The target was a DUF6572 domain-containing protein from Gammaproteobacteria.

Target sequence: MSIEQIEVIDAIGIDKETNEVVLTISDHLPWDDEHMFLLQDKLNTYLEFIESEQLNDVYPEALNRSVRINITCAYELSEFAFEFVQNVKNLGVNLTYDVLKS

Starting antibody Fv, with VH and VL each numbered sequentially: VH: DVQLQESGPGLVKPSQSLSLTCSVTGYSITGVHPWSWIRQFPGNKLEWMGYINSQGGTNFNPSLKSRFSITRDTSKNQFFLKLNSVTTEDTATYYCTRLRLFPPSFDFWGQGTSVTVSS VL: DIQLTQTTSSLSASLGDRVTISCRASQDIYGYLNWYQQKPDGTVKLLIYYASRLESGVPSRFTASGSGRDYSLAISNLEQEDIATYFCQQYYRGPITFGGGTKLEIK

This is the structural model for those sequences.
Amino acid sequence: MSIEQIEVIDAIGIDKETNEVVLTISDHLPWDDEHMFLLQDKLNTYLEFIESEQLNDVYPEALNRSVRINITCAYELSEFAFEFVQNVKNLGVNLTYDVLKS
Amino acid sequence: DVQLQESGPGLVKPSQSLSLTCSVTGYSITGVHPWSWIRQFPGNKLEWMGYINSQGGTNFNPSLKSRFSITRDTSKNQFFLKLNSVTTEDTATYYCTRLRLFPPSFDFWGQGTSVTVSS
Amino acid sequence: DIQLTQTTSSLSASLGDRVTISCRASQDIYGYLNWYQQKPDGTVKLLIYYASRLESGVPSRFTASGSGRDYSLAISNLEQEDIATYFCQQYYRGPITFGGGTKLEIK
Repeated sequence: MSIEQIEVIDAIGIDKETNEVVLTISDHLPWDDEHMFLLQDKLNTYLEFIESEQLNDVYPEALNRSVRINITCAYELSEFAFEFVQNVKNLGVNLTYDVLKS
Repeated sequence: DVQLQESGPGLVKPSQSLSLTCSVTGYSITGVHPWSWIRQFPGNKLEWMGYINSQGGTNFNPSLKSRFSITRDTSKNQFFLKLNSVTTEDTATYYCTRLRLFPPSFDFWGQGTSVTVSS
Repeated sequence: DIQLTQTTSSLSASLGDRVTISCRASQDIYGYLNWYQQKPDGTVKLLIYYASRLESGVPSRFTASGSGRDYSLAISNLEQEDIATYFCQQYYRGPITFGGGTKLEIK
């Protein structure tokens, strides 16, 4: 499952160090304009999932935990993508990313 | 349906502070979307003033400098603007809005409230 | 700050016409642009988000396109209810900014 499957939550888990529920986006794409469109649509799906009580229904361990969205990226973020992530954090979204090694 | 309604005085004297309330129904202001103030000057120019996000963090248009603040009362589902040291150049129609995340867009607007700054 | 220029401030057209409203950014904004309709009574609604996507409940005679610095809104088969002022708005970089508006009148 990946960012291209807009309507899918790719992974759900618990970060044992922070006690957060982590919703992961699997992002295998190089950073270009089409990727930025997909990322925004994918994030919207994730936020709707968080708001709609679906998270608590599908993953009861999420109850009373803070939620974080993490993007697991295959490619280093471009300057534009990095700036986008910072702006999303400023909007109040708990968002992080990892870049996988080659 | 999400609805927003502005309230407050329509006339404020120069050098005083302008305070407005936005009352929200149909959605909790502690949800994921930020809440914003936008004003429209005579001559139709729109200016985004700032937002308050779901965690209480704020971001303001630099043009307002330190004169502007946004606060909220989550128990009343309301958010507020305060604009200090007003001049006649602050005469405008003030809108409260929701900033929908992804893609960022102002998807719900209040009806607007007219504020005149005059002696 | 990113300036948005709507060079046509006022536009007259007949019922049933097609019109196009332009918006040009002072730099590339990569489709991070929305369109709003403001009715004469001051009420505002979102029409188009992300350059080309139609907001739910907006008639399909509204279409939009653009990339880079150049964006447009088209209204086909004009109706009386389309009398309004139309604004573009960018969210690519802070502060958020709006175009100067294009007022549409039906003659």

Every structure and every statement about binding here came from computational prediction, not measurement.

The first variant combined VH Q55I with VH L101F, and predicted affinity fell sharply. In the starting design, VH Gln55 in CDR-H2 had only grazed target Gly92, while VH Leu101 in CDR-H3 had nestled against target Leu47 and Leu91. The variant could not be placed on the target reliably, so there were no new contacts to compare. A rigid phenyl ring may have been too bulky for the space by those leucines, but the effects of the two mutations could not be separated. Both were dropped.

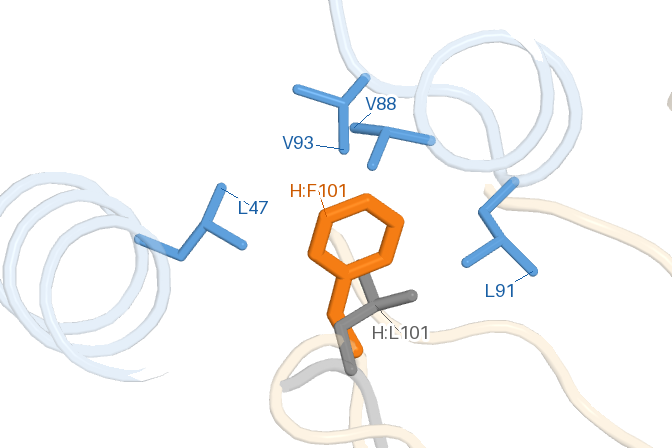
VH L101F with target Leu47, Val88, Leu91 and Val93; in the close-ups, the old side chain is gray, the new one orange and the target's residues blue. Here and below, any dashes link polar atoms that lie close in one sampled model; the description keeps to bonds found in a majority of the models.

VH H33Y, in CDR-H1, was expected to enhance affinity. The histidine had made only marginal contact with target Glu51, and the tyrosine did the same, so the contacts did not explain the gain. This variant became the parent, the design on which the next mutations were made and against which they were judged.

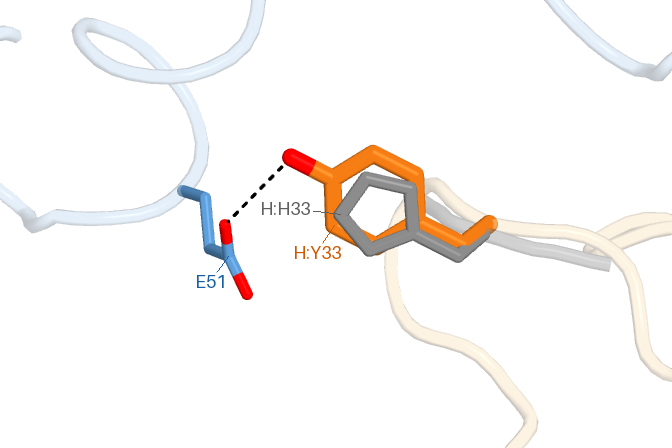
VH H33Y beside target Glu51.

With VH Y51L, in CDR-H2, predicted affinity fell. VH Tyr51 had hydrogen-bonded to the backbone of target Asn90 and lain against Asn90 and Leu91, at the end of a helix. Leucine is shorter and has no hydroxyl, and it managed only a faint contact with Leu91. The site seemed to need the reach and polar tip of tyrosine, which was retained.

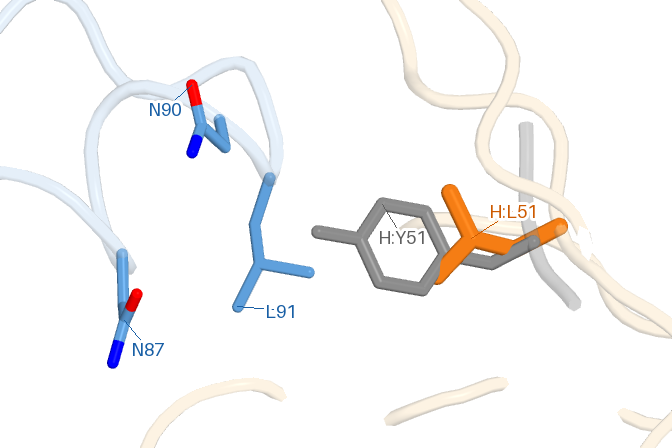
VH Y51L with target Asn87, Asn90 and Leu91.

Next came VH L101V, VL G31N and VL Y32F, which together raised predicted affinity. The smaller VH Val101 still reached target Leu47 and Leu91. In CDR-L1, VL Gly31 had merely brushed target Phe37, whereas asparagine supplied an amide that hydrogen-bonded to target Asp33. VL Tyr32 had contacted target Phe37 and Phe80 and hydrogen-bonded to Gln40; phenylalanine gave up that bond and settled against Met36 and Phe84, nonpolar neighbors that suit a plain ring.

Elsewhere, VH Leu99 and Pro104 closed in on target Leu91, and VH Gln55 on Gly92. VL Tyr50 lost touch with target Gln40, and VL Arg53 lost its salt bridge to Asp41. The benefit may have come from this broader reseating, and no single mutation could be credited. All three were carried forward.

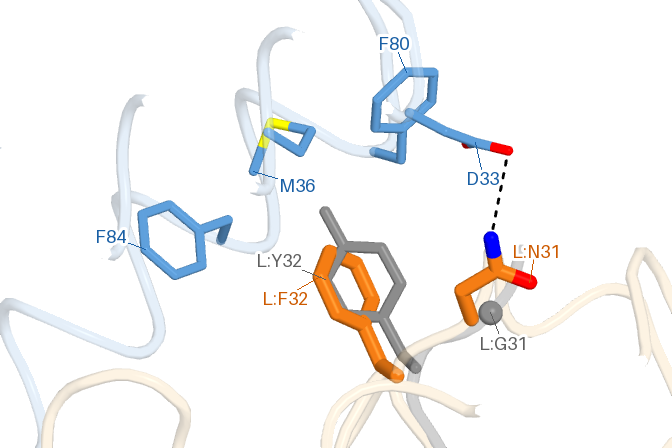
VL Y32F and G31N with target Asp33, Met36, Phe80 and Phe84, the old binder overlaid on the new pose.

Pairing VL N31L with VL Y50F left predicted affinity about where it was. VL Leu31 replaced the hydrogen bond to target Asp33 with simple side-chain contact. In CDR-L2, VL Phe50 stayed against target Phe37, as the tyrosine had, and also reached Met36. Either the hydrogen bond mattered little or the added nonpolar contact offset its loss. The parent was kept.

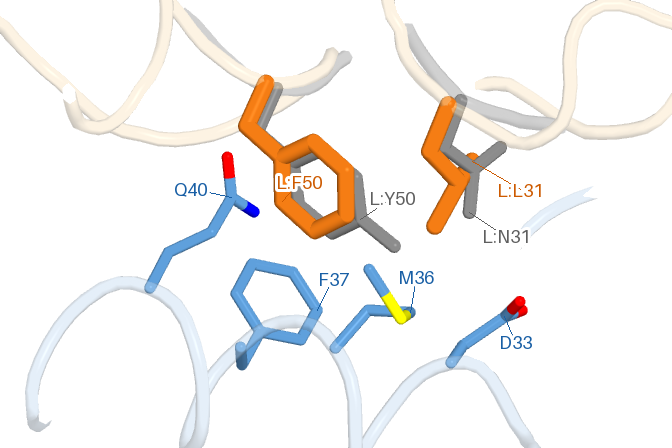
VL Y50F and N31L with target Asp33, Met36, Phe37 and Gln40.

Two neighboring CDR-H2 mutations, VH N53D and S54G, were expected to reduce affinity. VH Asn53 had hydrogen-bonded to the backbone of target Asn90 and rested against Leu91 and Gly92; aspartate kept only the Gly92 contact. An asparagine amide can donate a hydrogen bond to a backbone carbonyl, which a charged aspartate cannot, and that probably contributed. VH Gly54 also lost the serine's light touch on target Leu91 and Gly92, and VH Gln55 slipped away from Gly92. Neither mutation was adopted.

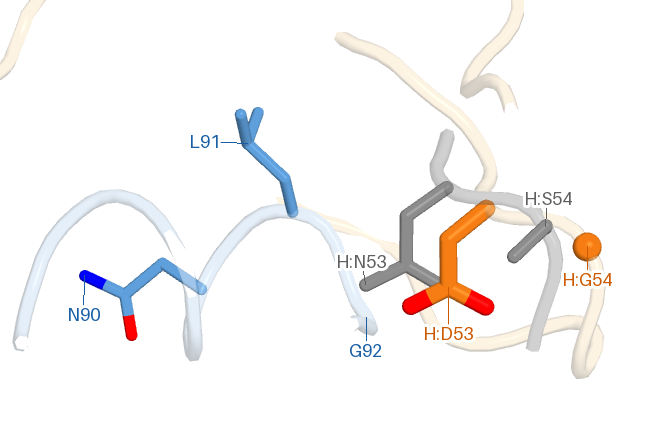
VH N53D and S54G with target Asn90, Leu91 and Gly92.

VH Y51L returned alongside VH V101K and F102I, and predicted affinity declined. VH Leu51 again lost the bond to the backbone of target Asn90, and this time so did VH Asn53. VH Lys101 left target Leu47, formed a salt bridge with Glu51 and lay along Leu91 and Val93, while VH Tyr27 lost its own hydrogen bond to Glu51. VH Ile102 kept most of the phenylalanine's contacts, including a backbone hydrogen bond to target Asn44, but exchanged Phe84 for Gln40.

The VL Arg53 salt bridge to target Asp41 also reappeared, yet the added charge pairs did not rescue the variant. Since Y51L had been unfavorable alone, the other two mutations could not be judged, and the parent stood.

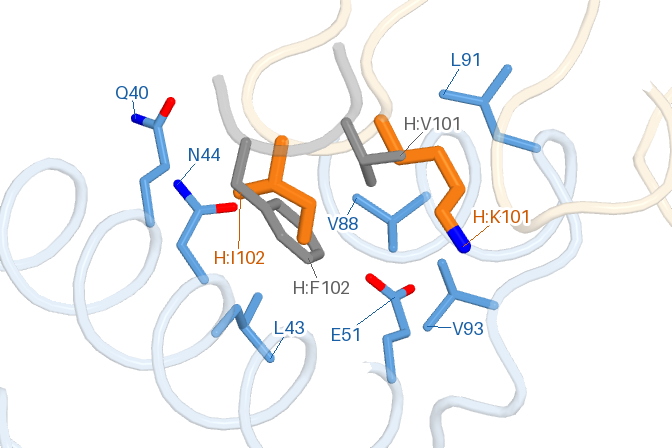
VH F102I and V101K with target Gln40, Leu43, Asn44, Glu51, Val88, Leu91 and Val93.

Predicted affinity rose with VH P104I and VL I96W, one in each CDR3. VH Ile104 leaned on target Leu91, as the proline had. VL Ile96 had made no lasting contact, and the larger tryptophan just reached target Asn87 and Leu91. Fuller nonpolar cover around Leu91 was a plausible cause, though the visible gain was small, and both the VH Gln55 contact with target Gly92 and the VH Phe102 backbone bond to Asn44 disappeared. The pair joined the parent.

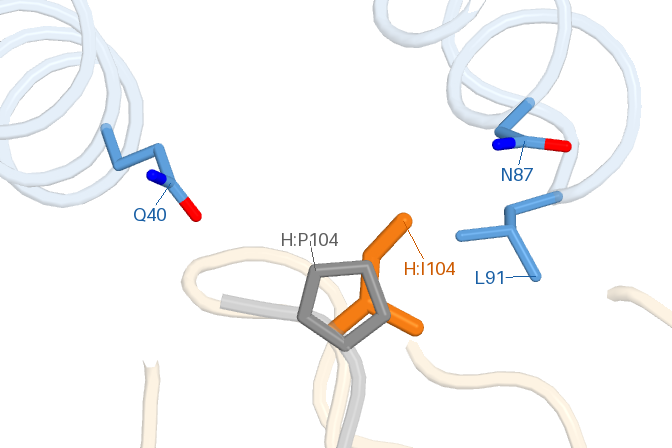
VH P104I with target Gln40, Asn87 and Leu91.

VH P34A with VH F102L made no clear difference to predicted affinity. Alanine loosened the contact that VH Pro34 had made with target Leu91. VH Leu102 touched everything the phenylalanine had (target Leu43, Asn44, Leu47, Phe84 and Val88) and added Gln40, suggesting that this largely hydrophobic patch did not require an aromatic ring. VH Val101 shifted from target Leu47 to Leu91, and VH Val32 also left Leu47. The parent remained in place.

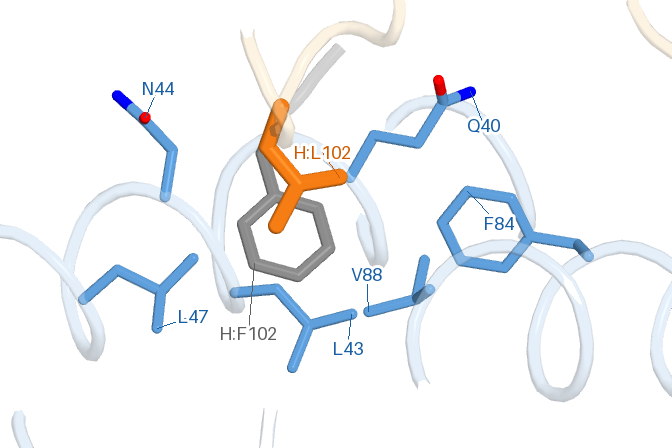
VH F102L with target Gln40, Leu43, Asn44, Leu47, Phe84 and Val88.

When VH P34A and F102L were joined by VH N59D, predicted affinity again matched the parent's. VH Ala34 still made only weak contact with target Leu91, and VH Leu102 occupied the same patch, though without Val88. In CDR-H2, VH Asn59 had only skimmed target Asn90, and aspartate made no persistent contact. This peripheral position apparently tolerated a charge, but none of the three mutations was kept.

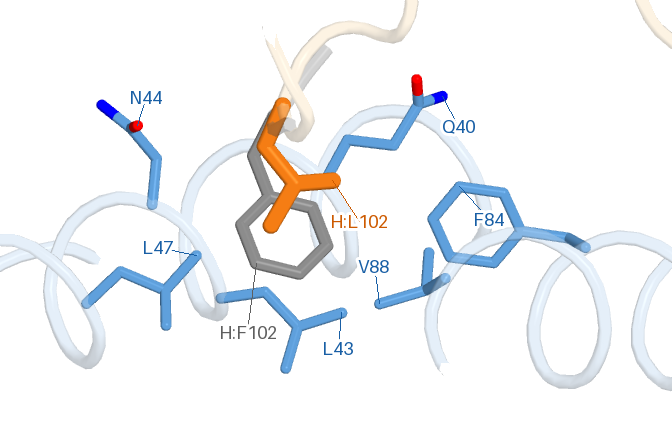
VH F102L among target Gln40, Leu43, Asn44, Leu47, Phe84 and Val88.

VH F102D on its own lowered predicted affinity. The aspartate hydrogen-bonded to the backbone of target Asn44 and stayed near Asn44 and Leu47, but lost the phenylalanine's contacts with Leu43, Phe84 and Val88. A short, charged side chain is costly to strip of water and covers little nonpolar surface, which likely explained why it fared worse than leucine had. New contacts from VH Val101 to target Leu91 and Val93, and from VL Trp96 to Leu91, did not compensate. Phenylalanine stayed.

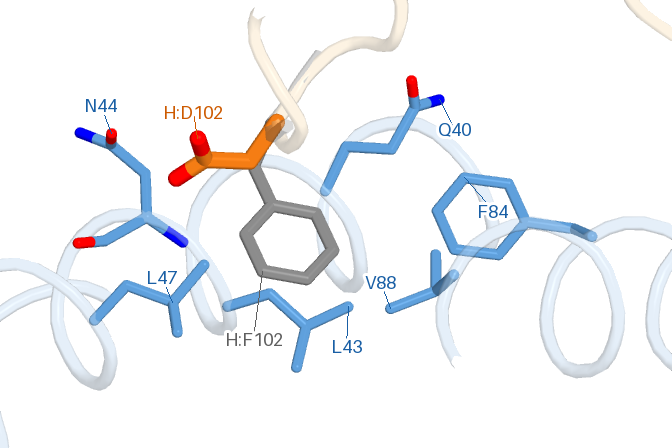
VH F102D with target Gln40, Leu43, Asn44, Leu47, Phe84 and Val88.

The combination of VH Y33R and VL Y30F was expected to leave affinity essentially unchanged. VH Tyr33 had no consistent target contact in this parent, whereas arginine formed a salt bridge with target Glu51. VL Phe30 sat against target Phe80 just as the tyrosine had. VH Gln55 gained a hydrogen bond to the backbone of target Gly92, while VH Leu99 lost Leu91. An exposed salt bridge competes with water, which may be why it brought no net benefit. The parent was unchanged.

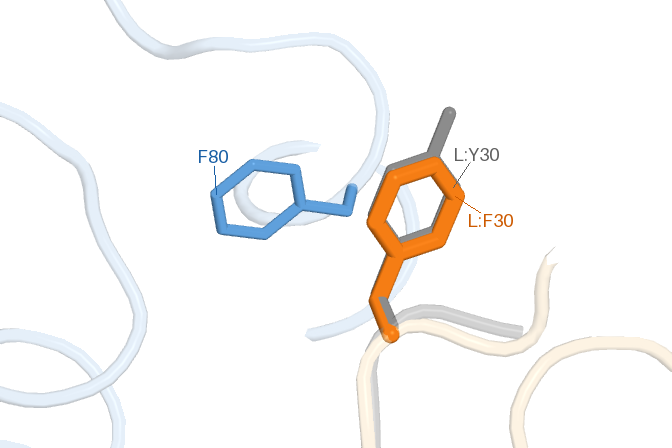
VL Y30F beside target Phe80.

Combining VH Y33R with VH P34K and VL N31D sent predicted affinity steeply down. No trustworthy binding pose emerged, so any explanation rested on the parent's structure. Y33R had just been tolerated, which pointed to the other mutations or to their combination. P34K put a long, charged side chain where proline had met target Leu91 and may have shaped the loop. N31D put a negative charge where asparagine had bonded to target Asp33, inviting repulsion. All three were discarded.

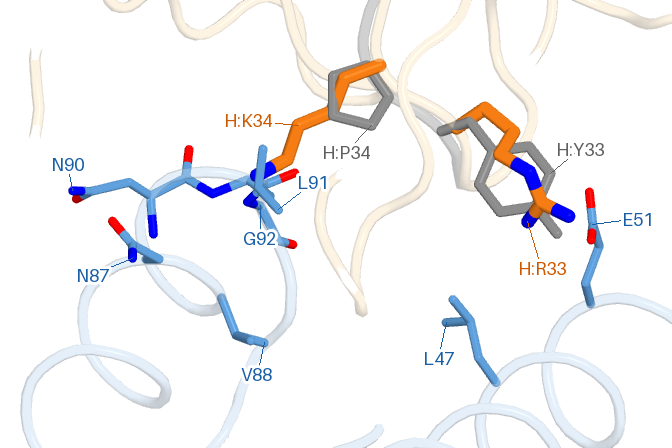
VH P34K and Y33R with target Leu47, Glu51, Asn87, Val88, Asn90, Leu91 and Gly92, the variant overlaid on the earlier design's pose.

VH L99S together with VL R53Y was expected to reduce affinity. In CDR-H3, VH Leu99 had pressed against target Leu91, and the small, polar serine lost that contact. In CDR-L2, VL Tyr53 lay against target Phe37 as the arginine had. Thinner cover on Leu91 was the more visible cost, despite new contacts from VH Val101 to target Val88 and Val93, although losing the arginine's charge could also have mattered. Both mutations were left behind.

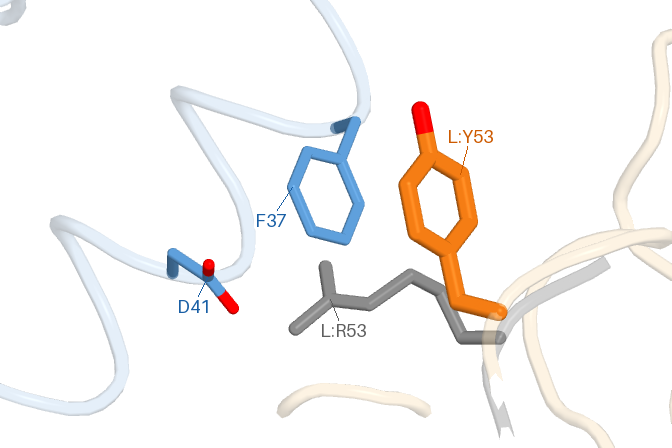
VL R53Y with target Phe37 and Asp41.

For VH N53G, VL R53K and VL R93K together, predicted affinity fell. VH Gly53 had no side chain to bond to the backbone of target Asn90 and kept only a trace of contact with Leu91. VL Lys53 preserved the contact with target Phe37. In CDR-L3, VL Arg93 had formed salt bridges with target Glu79 and Glu83; lysine still touched Glu83 but bridged neither, perhaps because it lacks arginine's broad guanidinium group. Either set of lost polar bonds could have caused the decline, and the parent was retained.

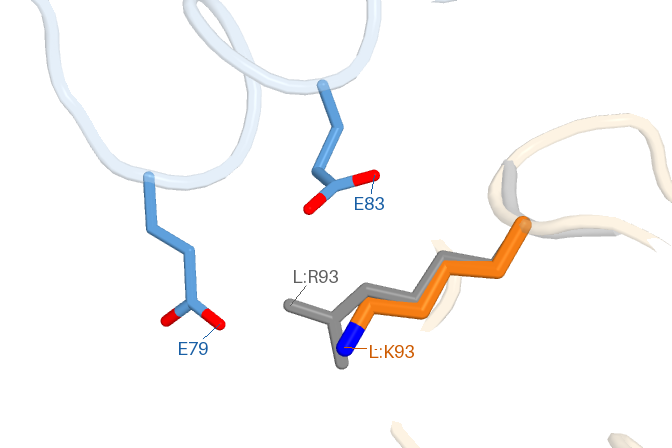
VL R93K with target Glu79 and Glu83.

VH Y27Q, in CDR-H1, left predicted affinity roughly level. The tyrosine's hydrogen bond to target Glu51 vanished, the glutamine found no stable partner, and VH Val32 drew away from target Leu47. That bond therefore seemed dispensable, but with nothing gained, the mutation was not taken up.

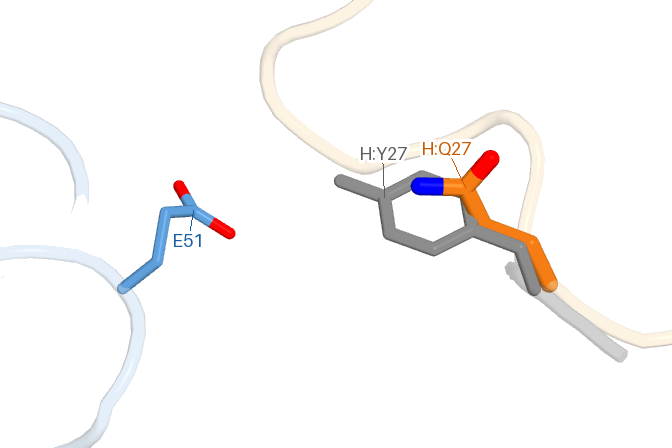
VH Y27Q beside target Glu51.

The best design overall carried VH H33Y, L101V and P104I with VL G31N, Y32F and I96W. Its predicted affinity was far higher than the starting design's, and its interface was modelled with confidence.

Final sequence: VH: DVQLQESGPGLVKPSQSLSLTCSVTGYSITGVYPWSWIRQFPGNKLEWMGYINSQGGTNFNPSLKSRFSITRDTSKNQFFLKLNSVTTEDTATYYCTRLRVFPISFDFWGQGTSVTVSS VL: DIQLTQTTSSLSASLGDRVTISCRASQDIYNFLNWYQQKPDGTVKLLIYYASRLESGVPSRFTASGSGRDYSLAISNLEQEDIATYFCQQYYRGPWTFGGGTKLEIK

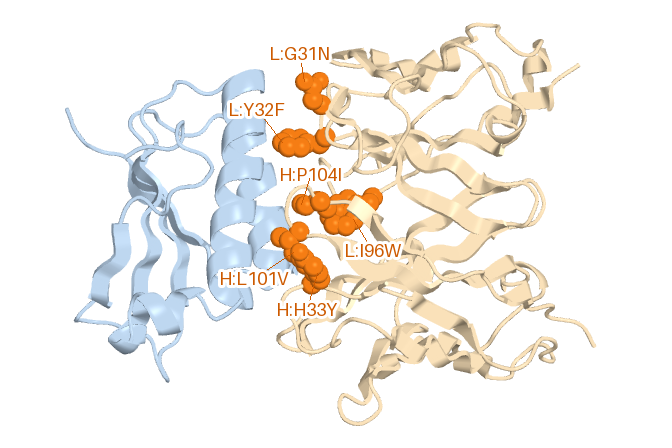
The whole final complex, with the target in pale blue, the binder in pale orange and the side chains that differ from the start as orange spheres.

Taken together, the predictions favored nonpolar cover of the target's helices. VH position 102 needed a sizable hydrophobic side chain against target Leu43, Leu47, Phe84 and Val88, with phenylalanine or leucine serving. Valine suited VH position 101 beside target Leu47, while VH Pro34, Leu99 and Ile104 surrounded target Leu91, with VL Trp96 nearby. Aromatic rings at VL positions 30, 32, 50 and 92 met the surface formed by target Met36, Phe37, Phe80 and Phe84.

Among polar contacts, the predictions favored VH Tyr51 and Asn53 bonding to the backbone of target Asn90 and, less certainly, VL Arg93 pairing with Glu79 and Glu83. Making or breaking bonds to target Glu51 appeared to matter little. The clearest things to avoid were aspartate at VH 102 and leucine at VH 51. On the weaker evidence of combined mutations, the predictions also argued against a bulky ring at VH 101, lysine at VH 34, serine at VH 99, loss of the amide at VH 53, and an acidic residue at VL 31 facing target Asp33.